The target is an archaeal RNase III domain-containing protein.

Target sequence: MVEIGGYPFNKPELLKQALTTRDYSKQAKDKGEDNVHHQLPMRTLGDKVLSTLLAEHFYRPDISQKELKDLMVPIERRSGLCILAKYLDFTERMFTSDDEKENDKHKGDRVQAETSEAIIAAVLLDSDYYTCSDVVLGWLRKTGQLPRKPILPQNQITPR

Starting binder sequence: QIREEGREEYLRALYEFLKRMAEEGDMTEIDRAFFVEKMQEIIERSKDPELREEAAALLEEVLQ

In silico complex, binder last:
């Protein structure tokens, strides 16, 4: 029922955690709500799984490490993650502290990019690597961030 | 192979996330089931003997 980017979560609490800032969790704890999970632990996981699925997507047997990095970096860097964040459109769904809301801190590029990473981790945790890869690659196709795959000939063998 | 190296990095990150989850909070029966499932995935898919041993040890500790 709860979804983002067309992905329906089996465990909505994972998406809630990905959308919850550390400052929100701290504010909730100060009000007596312990165990409000926040996105920070999910950011590293999201970063690593994104790198993995991109490397797998772009890989070919003779690709150099430099070529592979050149394809991945534009997507993984802050500006690339902000493009994904705009597509996912989660800003009004975030759990943010009163201070963050008043000062629009959650709308900043860093928070938007890091929240995108946390959401990727939430999809992984809610599913598996292969589902997560398909979902995320689908998002990146819709944002135009994936280079178009070359049209392969129907046969790999070309007559001379 | 780059794909194998990348896979080990995310599996290590998944382990660290699960370890933190076990250390920080009271896990419900549903949370415990997810912990077990994801930890078993790490053990089955990782080719890093150190990570497999760490994951197996933590899984055993949680299942006690």
């Amino acid at each position: 029922m709860v979804e983002i980017g067309g992905y329906p979560f089996n465990k909505p609490e994972l998406l809630k955690q990905a959308l919850t800032t550390r400052d929100y969790s701290k504010q909730a704890k100060d009000k007596g709500e312990d165990n409000v999970h926040h996105q920070l632990p999910m950011r590293t996981l999201g970063d690593k799984v994104l790198s993995t699925l991109l490397a797998e997507h772009f890989y070919r047997p003779d690709i150099s490490q430099k070529e592979l990095k050149d394809l991945m970096v534009p997507i993984e860097r802050r500006s690339g993650l902000c493009i994904l964040a705009k597509y996912l459109d989660f800003t009004e769904r975030m759990f943010t502290s009163d201070d963050e809301k008043e000062n629009d801190k959650h709308k900043g590029d860093r928070v938007q990019a890091e929240t995108s990473e946390a959401i990727i981790a939430a999809v992984l945790l809610d599913s598996d690597y292969y589902t997560c890869s398909d979902v995320v690659l689908g998002w990146l196709r819709k944002t135009g961030q994936l280079p178009r795959k070359p049209i392969l000939p129907q046969n790999q063998i070309t007559p001379r | 192979q780059i794909r194998e190296e990348g896979r080990e990095e995310y599996l290590r990150a998944l382990y660290e996330f699960l370890k933190r989850m076990a250390e920080e909070g009271d896990m419900t029966e549903i949370d415990r089931a997810f912990f077990v499932e994801k930890m078993q995935e790490i053990i089955e898919r990782s080719k890093d003997p150190e990570l497999r041993e760490e994951a197996a040890a933590l899984l055993e500790e949680v299942l006690q």

All structures and outcomes here are computed predictions, untested by experiment.

## Mutant 1

L14Q/D26Q: good idea or bad idea for binding?

Prediction: Good idea; affinity rises over the starting design. In the binder's first helix, Gln14 rests against target Leu45 just as leucine did, while loop position 26 makes no lasting contact before or after. Elsewhere, binder Asp31 gains a salt bridge to target Lys11, and binder Phe17 trades target Leu45 for Gln17. Neither change can be credited alone. This mutant becomes the incumbent, the design to beat.

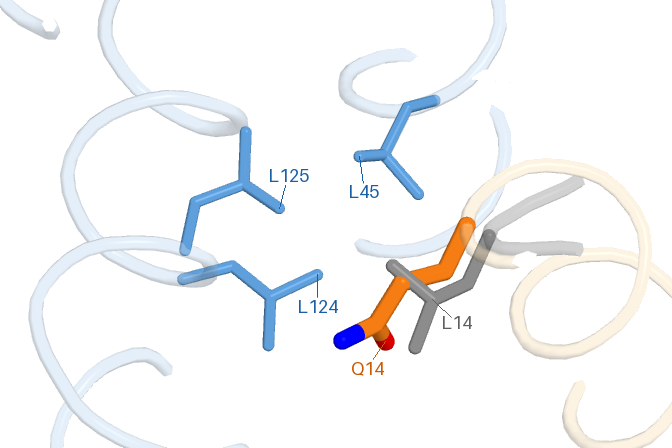
L14Q near target Leu45, Leu124 and Leu125, with the old side chain gray, the new one orange and target residues blue. Throughout, dashed lines are the polar contacts of just the one model drawn; the discussion ignores those that don't recur across predictions.

## Mutant 2

What is the verdict on R3M/A13L: tighter, looser or the same binding?

Prediction: Much looser. In the incumbent's first helix, Arg3 lies against target Ala55, Glu56 and Tyr59, and Ala13 against target Leu45. The mutant has no reliable placement. Losing a positive charge near Glu56 or crowding Leu45 could be responsible.

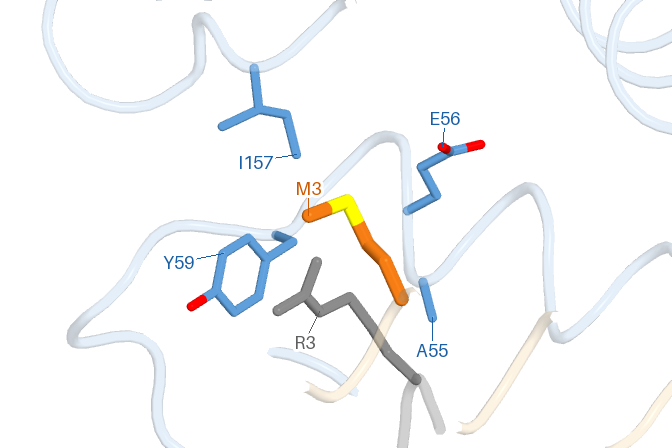
R3M with target Ala55, Glu56 and Tyr59.

## Mutant 3

How is binding affected by R3Q/F34Y?

Prediction: It isn't, really. Yet the binder sits differently. Gln3 only grazes target Pro150, and position 34, in the second helix, leaves target Lys11, Leu14 and Leu125 for Ser79 and Ile83. A tie at another site says little about the original contacts, and the incumbent stays.

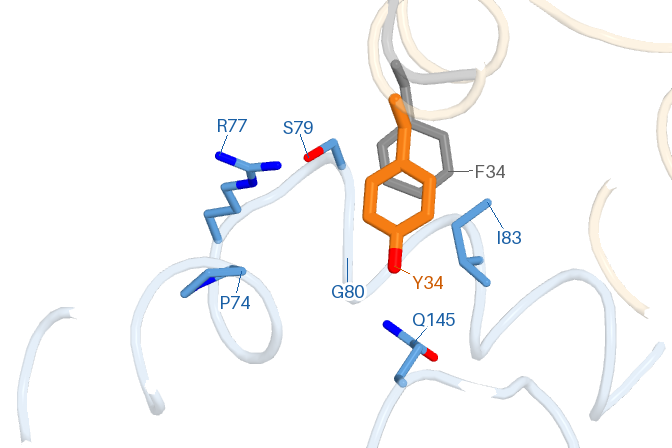
F34Y in the new pose, with target Ser79 and Ile83.

## Mutant 4

Which binds more strongly, R7S/F34L or the incumbent?

Prediction: The incumbent, by far. Serine cannot reproduce the salt bridge from binder Arg7 to target Glu56, and leucine offers less surface than Phe34 to target Lys11, Leu14 and Leu125. No dependable pose emerges, and the two effects cannot be separated.

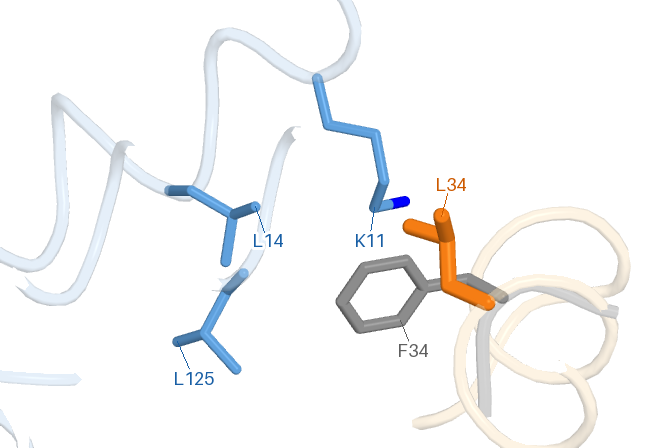
F34L placed on the incumbent's pose, with target Lys11, Leu14 and Leu125.

## Mutant 5

Does I30F outperform the incumbent at binding?

Prediction: Yes, by a wide margin. Ile30, in the binder's second helix, only brushes target Lys11, whereas phenylalanine packs against Lys11, Glu13 and Leu14. The ring probably covers the leucine and the nonpolar stems of its charged neighbours. Binder Gln26 and Glu29 also gain hydrogen bonds to target Gln17 and His37, respectively, although the Asp31 salt bridge goes. This is the new incumbent.

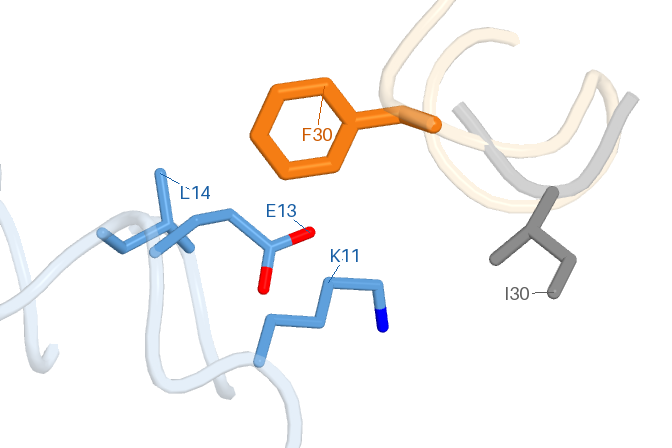
I30F with target Lys11, Glu13 and Leu14.

## Mutant 6

Does Y10S/Q26E improve the fit to the target?

Prediction: No, binding worsens sharply. Binder Tyr10, in the first helix, covers target Lys48, Val49, Thr52, Leu124 and Tyr129. The mutant settles elsewhere, with Ser10 just reaching target Arg141 and Glu26 lacking glutamine's contacts with target Gln17 and His37. Small, polar serine may suit that largely nonpolar patch poorly, but either change could matter.

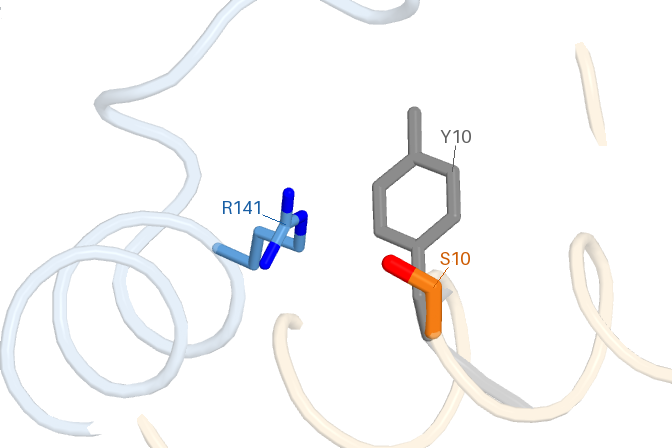
Y10S in the new pose, with target Arg141.

## Mutant 7

Is Q26F a good idea or a bad idea for binding?

Prediction: Bad idea; binding drops steeply. The binder's loop glutamine hydrogen-bonds to target Gln17 and leans on His37, while phenylalanine finds no stable partner. In this pose, the spot seems to reward a polar amide over nonpolar bulk.

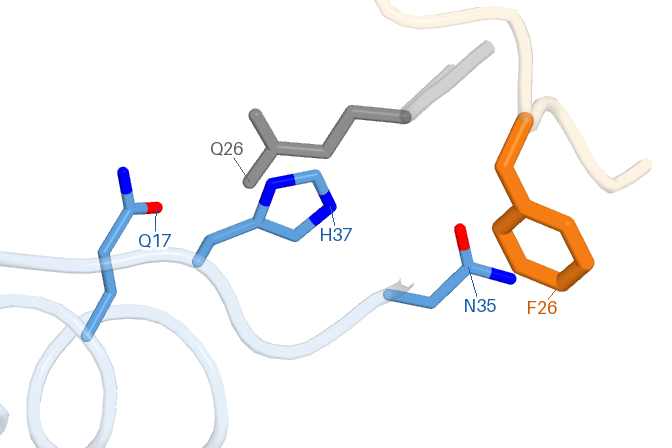
Q26F with target Gln17, Asn35 and His37.

## Mutant 8

Your verdict on E9D/K38E: tighter, looser or the same?

Prediction: Far looser. Binder Glu9 forms a salt bridge with target Lys48, which the shorter aspartate may struggle to reach. Binder Lys38, in the second helix, lies on target Leu125 and hydrogen-bonds to the backbone of Leu124, Leu125 and Ser127. Glutamate cannot donate those bonds. The mutant's placement is uncertain, as is each change's share of the loss.

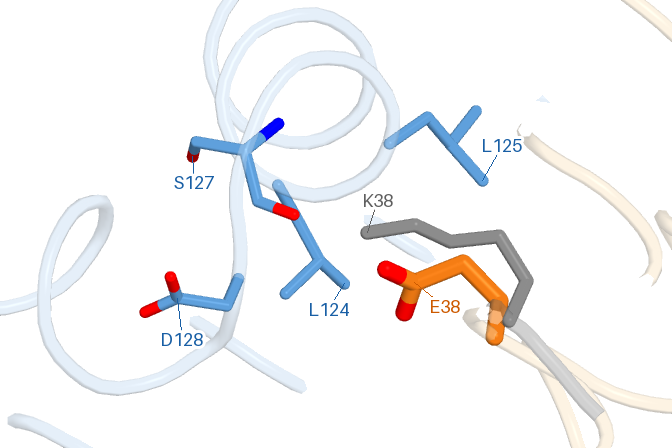
K38E placed on the incumbent's pose, with target Leu124, Leu125, Ser127 and Asp128.

## Mutant 9

What does K38I do to binding?

Prediction: It weakens it greatly. No trustworthy pose remains, and this time the loss of binder Lys38 is isolated. Isoleucine could in principle pack against target Leu125, but it has no amino group to offer the backbone carbonyls.

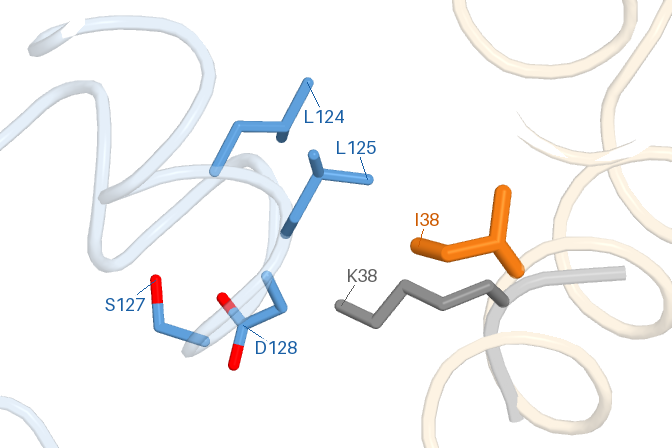
K38I placed on the incumbent's pose, with target Leu124, Leu125 and Ser127.

## Mutant 10

Rank K38V against the incumbent: which binds more strongly?

Prediction: The incumbent is much stronger. The mutant again lacks a credible placement. Valine is short, branched and nonpolar, so it presumably misses the same hydrogen bonds to the target backbone.

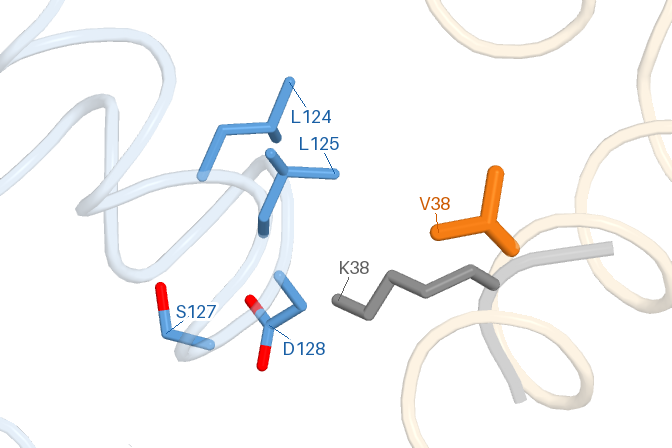
K38V placed on the incumbent's pose, with target Leu124, Leu125 and Ser127.

## Mutant 11

Does E29P/E41F outperform the incumbent?

Prediction: No, it underperforms badly. In the binder's second helix, Glu29 hydrogen-bonds to target His37, and Glu41 skims target Leu124, Asp128 and Tyr129. Proline removes that bond and restricts the backbone, while phenylalanine may crowd the interface edge. With no convincing pose, both explanations stay open.

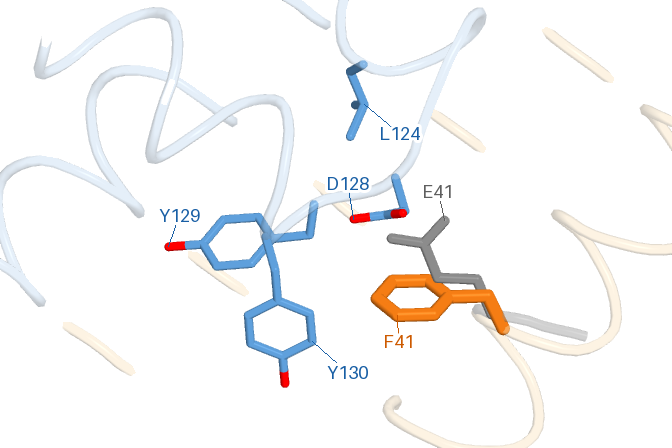
E41F placed on the incumbent's pose, with target Leu124, Asp128 and Tyr129.

## Mutant 12

Does I2S/R45H improve complementarity with the target?

Prediction: No, binding gets much worse. The binder moves. Position 2 gives up isoleucine's packing against target Gln65, Leu68, Lys69 and Met72 and gains no steady replacement. Position 45, in the second helix, shifts from target Tyr129 to Arg148. Lost packing at either end could contribute.

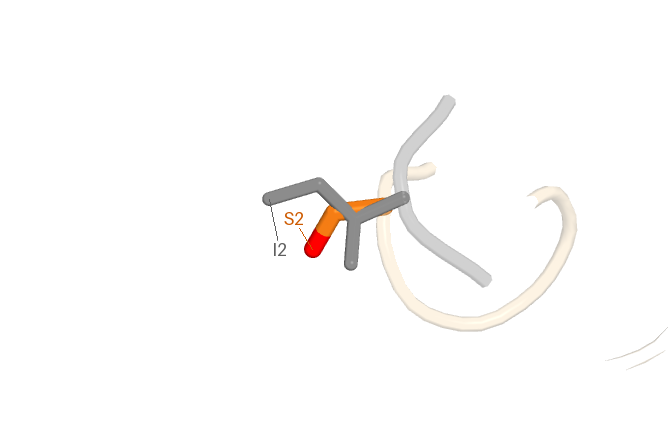
I2S in the new pose, with no target residue close enough to draw.

## Mutant 13

E29T: good idea or bad idea?

Prediction: Bad idea; binding drops. Binder Glu29's hydrogen bond to target His37 disappears, probably because threonine is too short to reach. Renewed packing of binder Gln14 on target Leu45 does not make up for it.

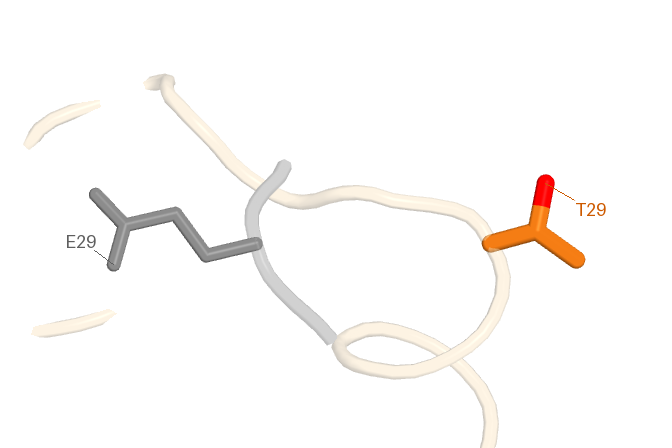
E29T, with no target residue close enough to draw.

## Mutant 14

Tighter, looser or the same with R3M/R20E?

Prediction: Considerably looser. Binder Met3 still touches target Glu56 and Tyr59 but loses Ala55, and Glu20 has only a slight hold on target Pro41, where arginine packed. Binder Gln26 loses its contacts, though binder Glu24 picks up target His37. Both changes remove positive charge, perhaps unwelcome near Glu56, but neither is tested alone.

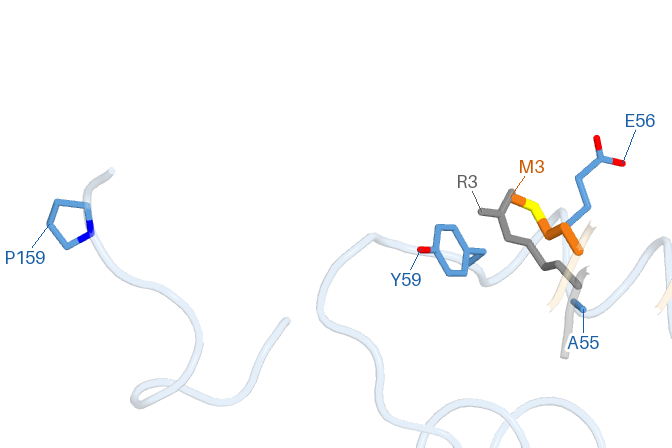
R3M with target Ala55, Glu56 and Tyr59.

## Mutant 15

How does K38A affect binding?

Prediction: Very negatively. The binder again has no reliable pose. Alanine is small and favors helices, so clashes or branching are unlikely to explain all the results at binder position 38. The shared loss is lysine's long, positively charged reach to the target backbone.

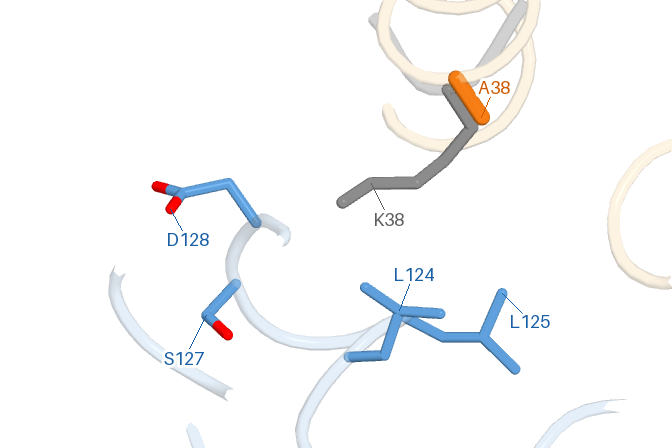
K38A placed on the incumbent's pose, with target Leu124, Leu125 and Ser127.

## Mutant 16

Between Y10V/F34L and the incumbent, which binds more strongly?

Prediction: The mutant appears stronger. Binder Val10 lets go of target Lys48 but keeps Val49, Thr52, Leu124 and Tyr129. Binder Leu34 keeps target Lys11 and swaps Leu125 for Leu14. The pose shifts: binder Ile2 leaves target Gln65, Leu68 and Lys69 for Glu56 and Tyr59, and binder Arg3 gains a salt bridge to Glu56.

Smaller side chains that remain nonpolar may let the helices seat better, though neither change earns the credit alone. F34L's earlier loss may therefore reflect its partner, R7S, or the different background. This mutant becomes the incumbent.

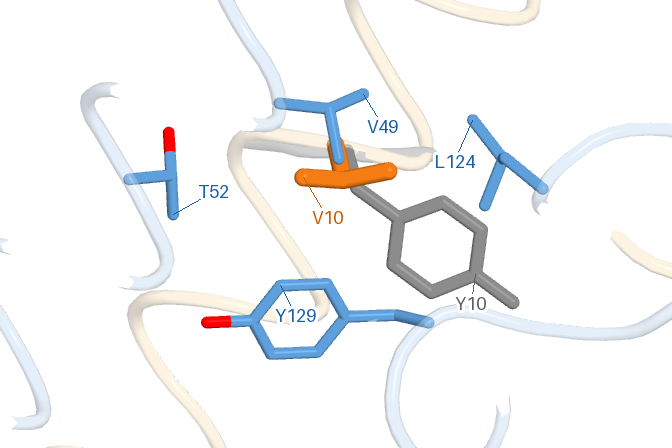
Y10V in the new pose, with target Val49, Thr52, Leu124 and Tyr129.

## Mutant 17

Does I2N/A13G outperform the incumbent at binding?

Prediction: No, they perform alike. Binder Asn2 loses isoleucine's contacts with target Glu56 and Tyr59, and Gly13 grazes target Leu45 where alanine touched Lys48. Binder Arg7 takes over the Glu56 salt bridge from Arg3 and hydrogen-bonds to target Tyr130, which may offset the losses. The incumbent stays.

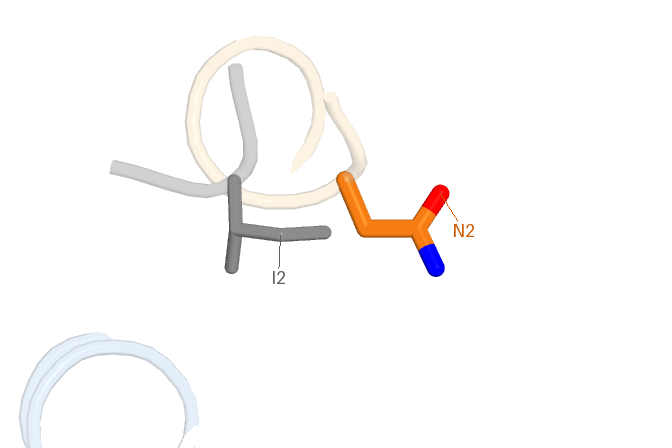
I2N in the new pose, with no target residue close enough to draw.

## What the predictions favor

The best design is mutant 16, carrying Y10V/L14Q/D26Q/I30F/F34L. Its modelled interface is confident, and its predicted binding is far stronger than the starting design's.

Final binder sequence: QIREEGREEVLRAQYEFLKRMAEEGQMTEFDRALFVEKMQEIIERSKDPELREEAAALLEEVLQ

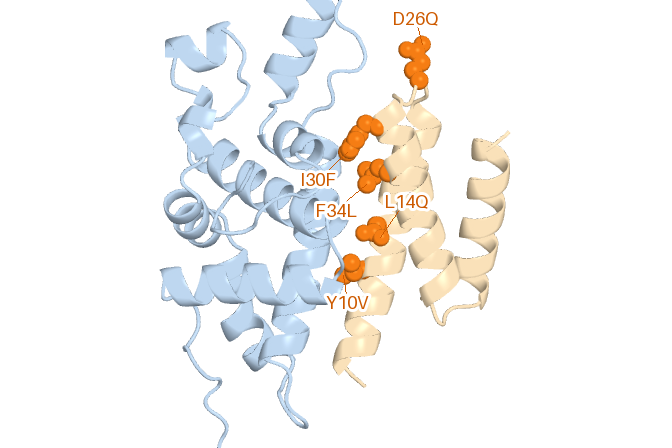
The final complex, target pale blue and binder pale orange, with side chains that differ from the start as orange spheres.

The predictions most clearly favor two features of the binder's second helix: Lys38, hydrogen-bonding to the backbone of target Leu125 and Ser127, and an aromatic ring at position 30, covering target Lys11, Glu13 and Leu14. Leu34 adds nonpolar packing beside that ring.

On the first helix, they favor a nonpolar side chain at position 10, with valine sufficing for target Val49, Thr52, Leu124 and Tyr129. Binder Phe17, never varied, covers target Pro41, Met42, Leu45 and Leu125. Charge pairs flank this core: binder Arg3 or Arg7 with target Glu56, Glu9 with target Lys48, and Glu37, on the second helix, with target Lys11. Binder positions 2 and 13 look more forgiving in the final pose.

Avoid replacing binder Lys38 with a nonpolar or acidic residue. Phenylalanine at binder position 26 and threonine at 29 also weaken predicted binding, so the polar Gln26 and Glu29 are the safer choices, although neither is among the final pose's main contacts. Serine at binder position 7 or 10, methionine at 3 and proline at 29 deserve caution, but each is seen only alongside another change.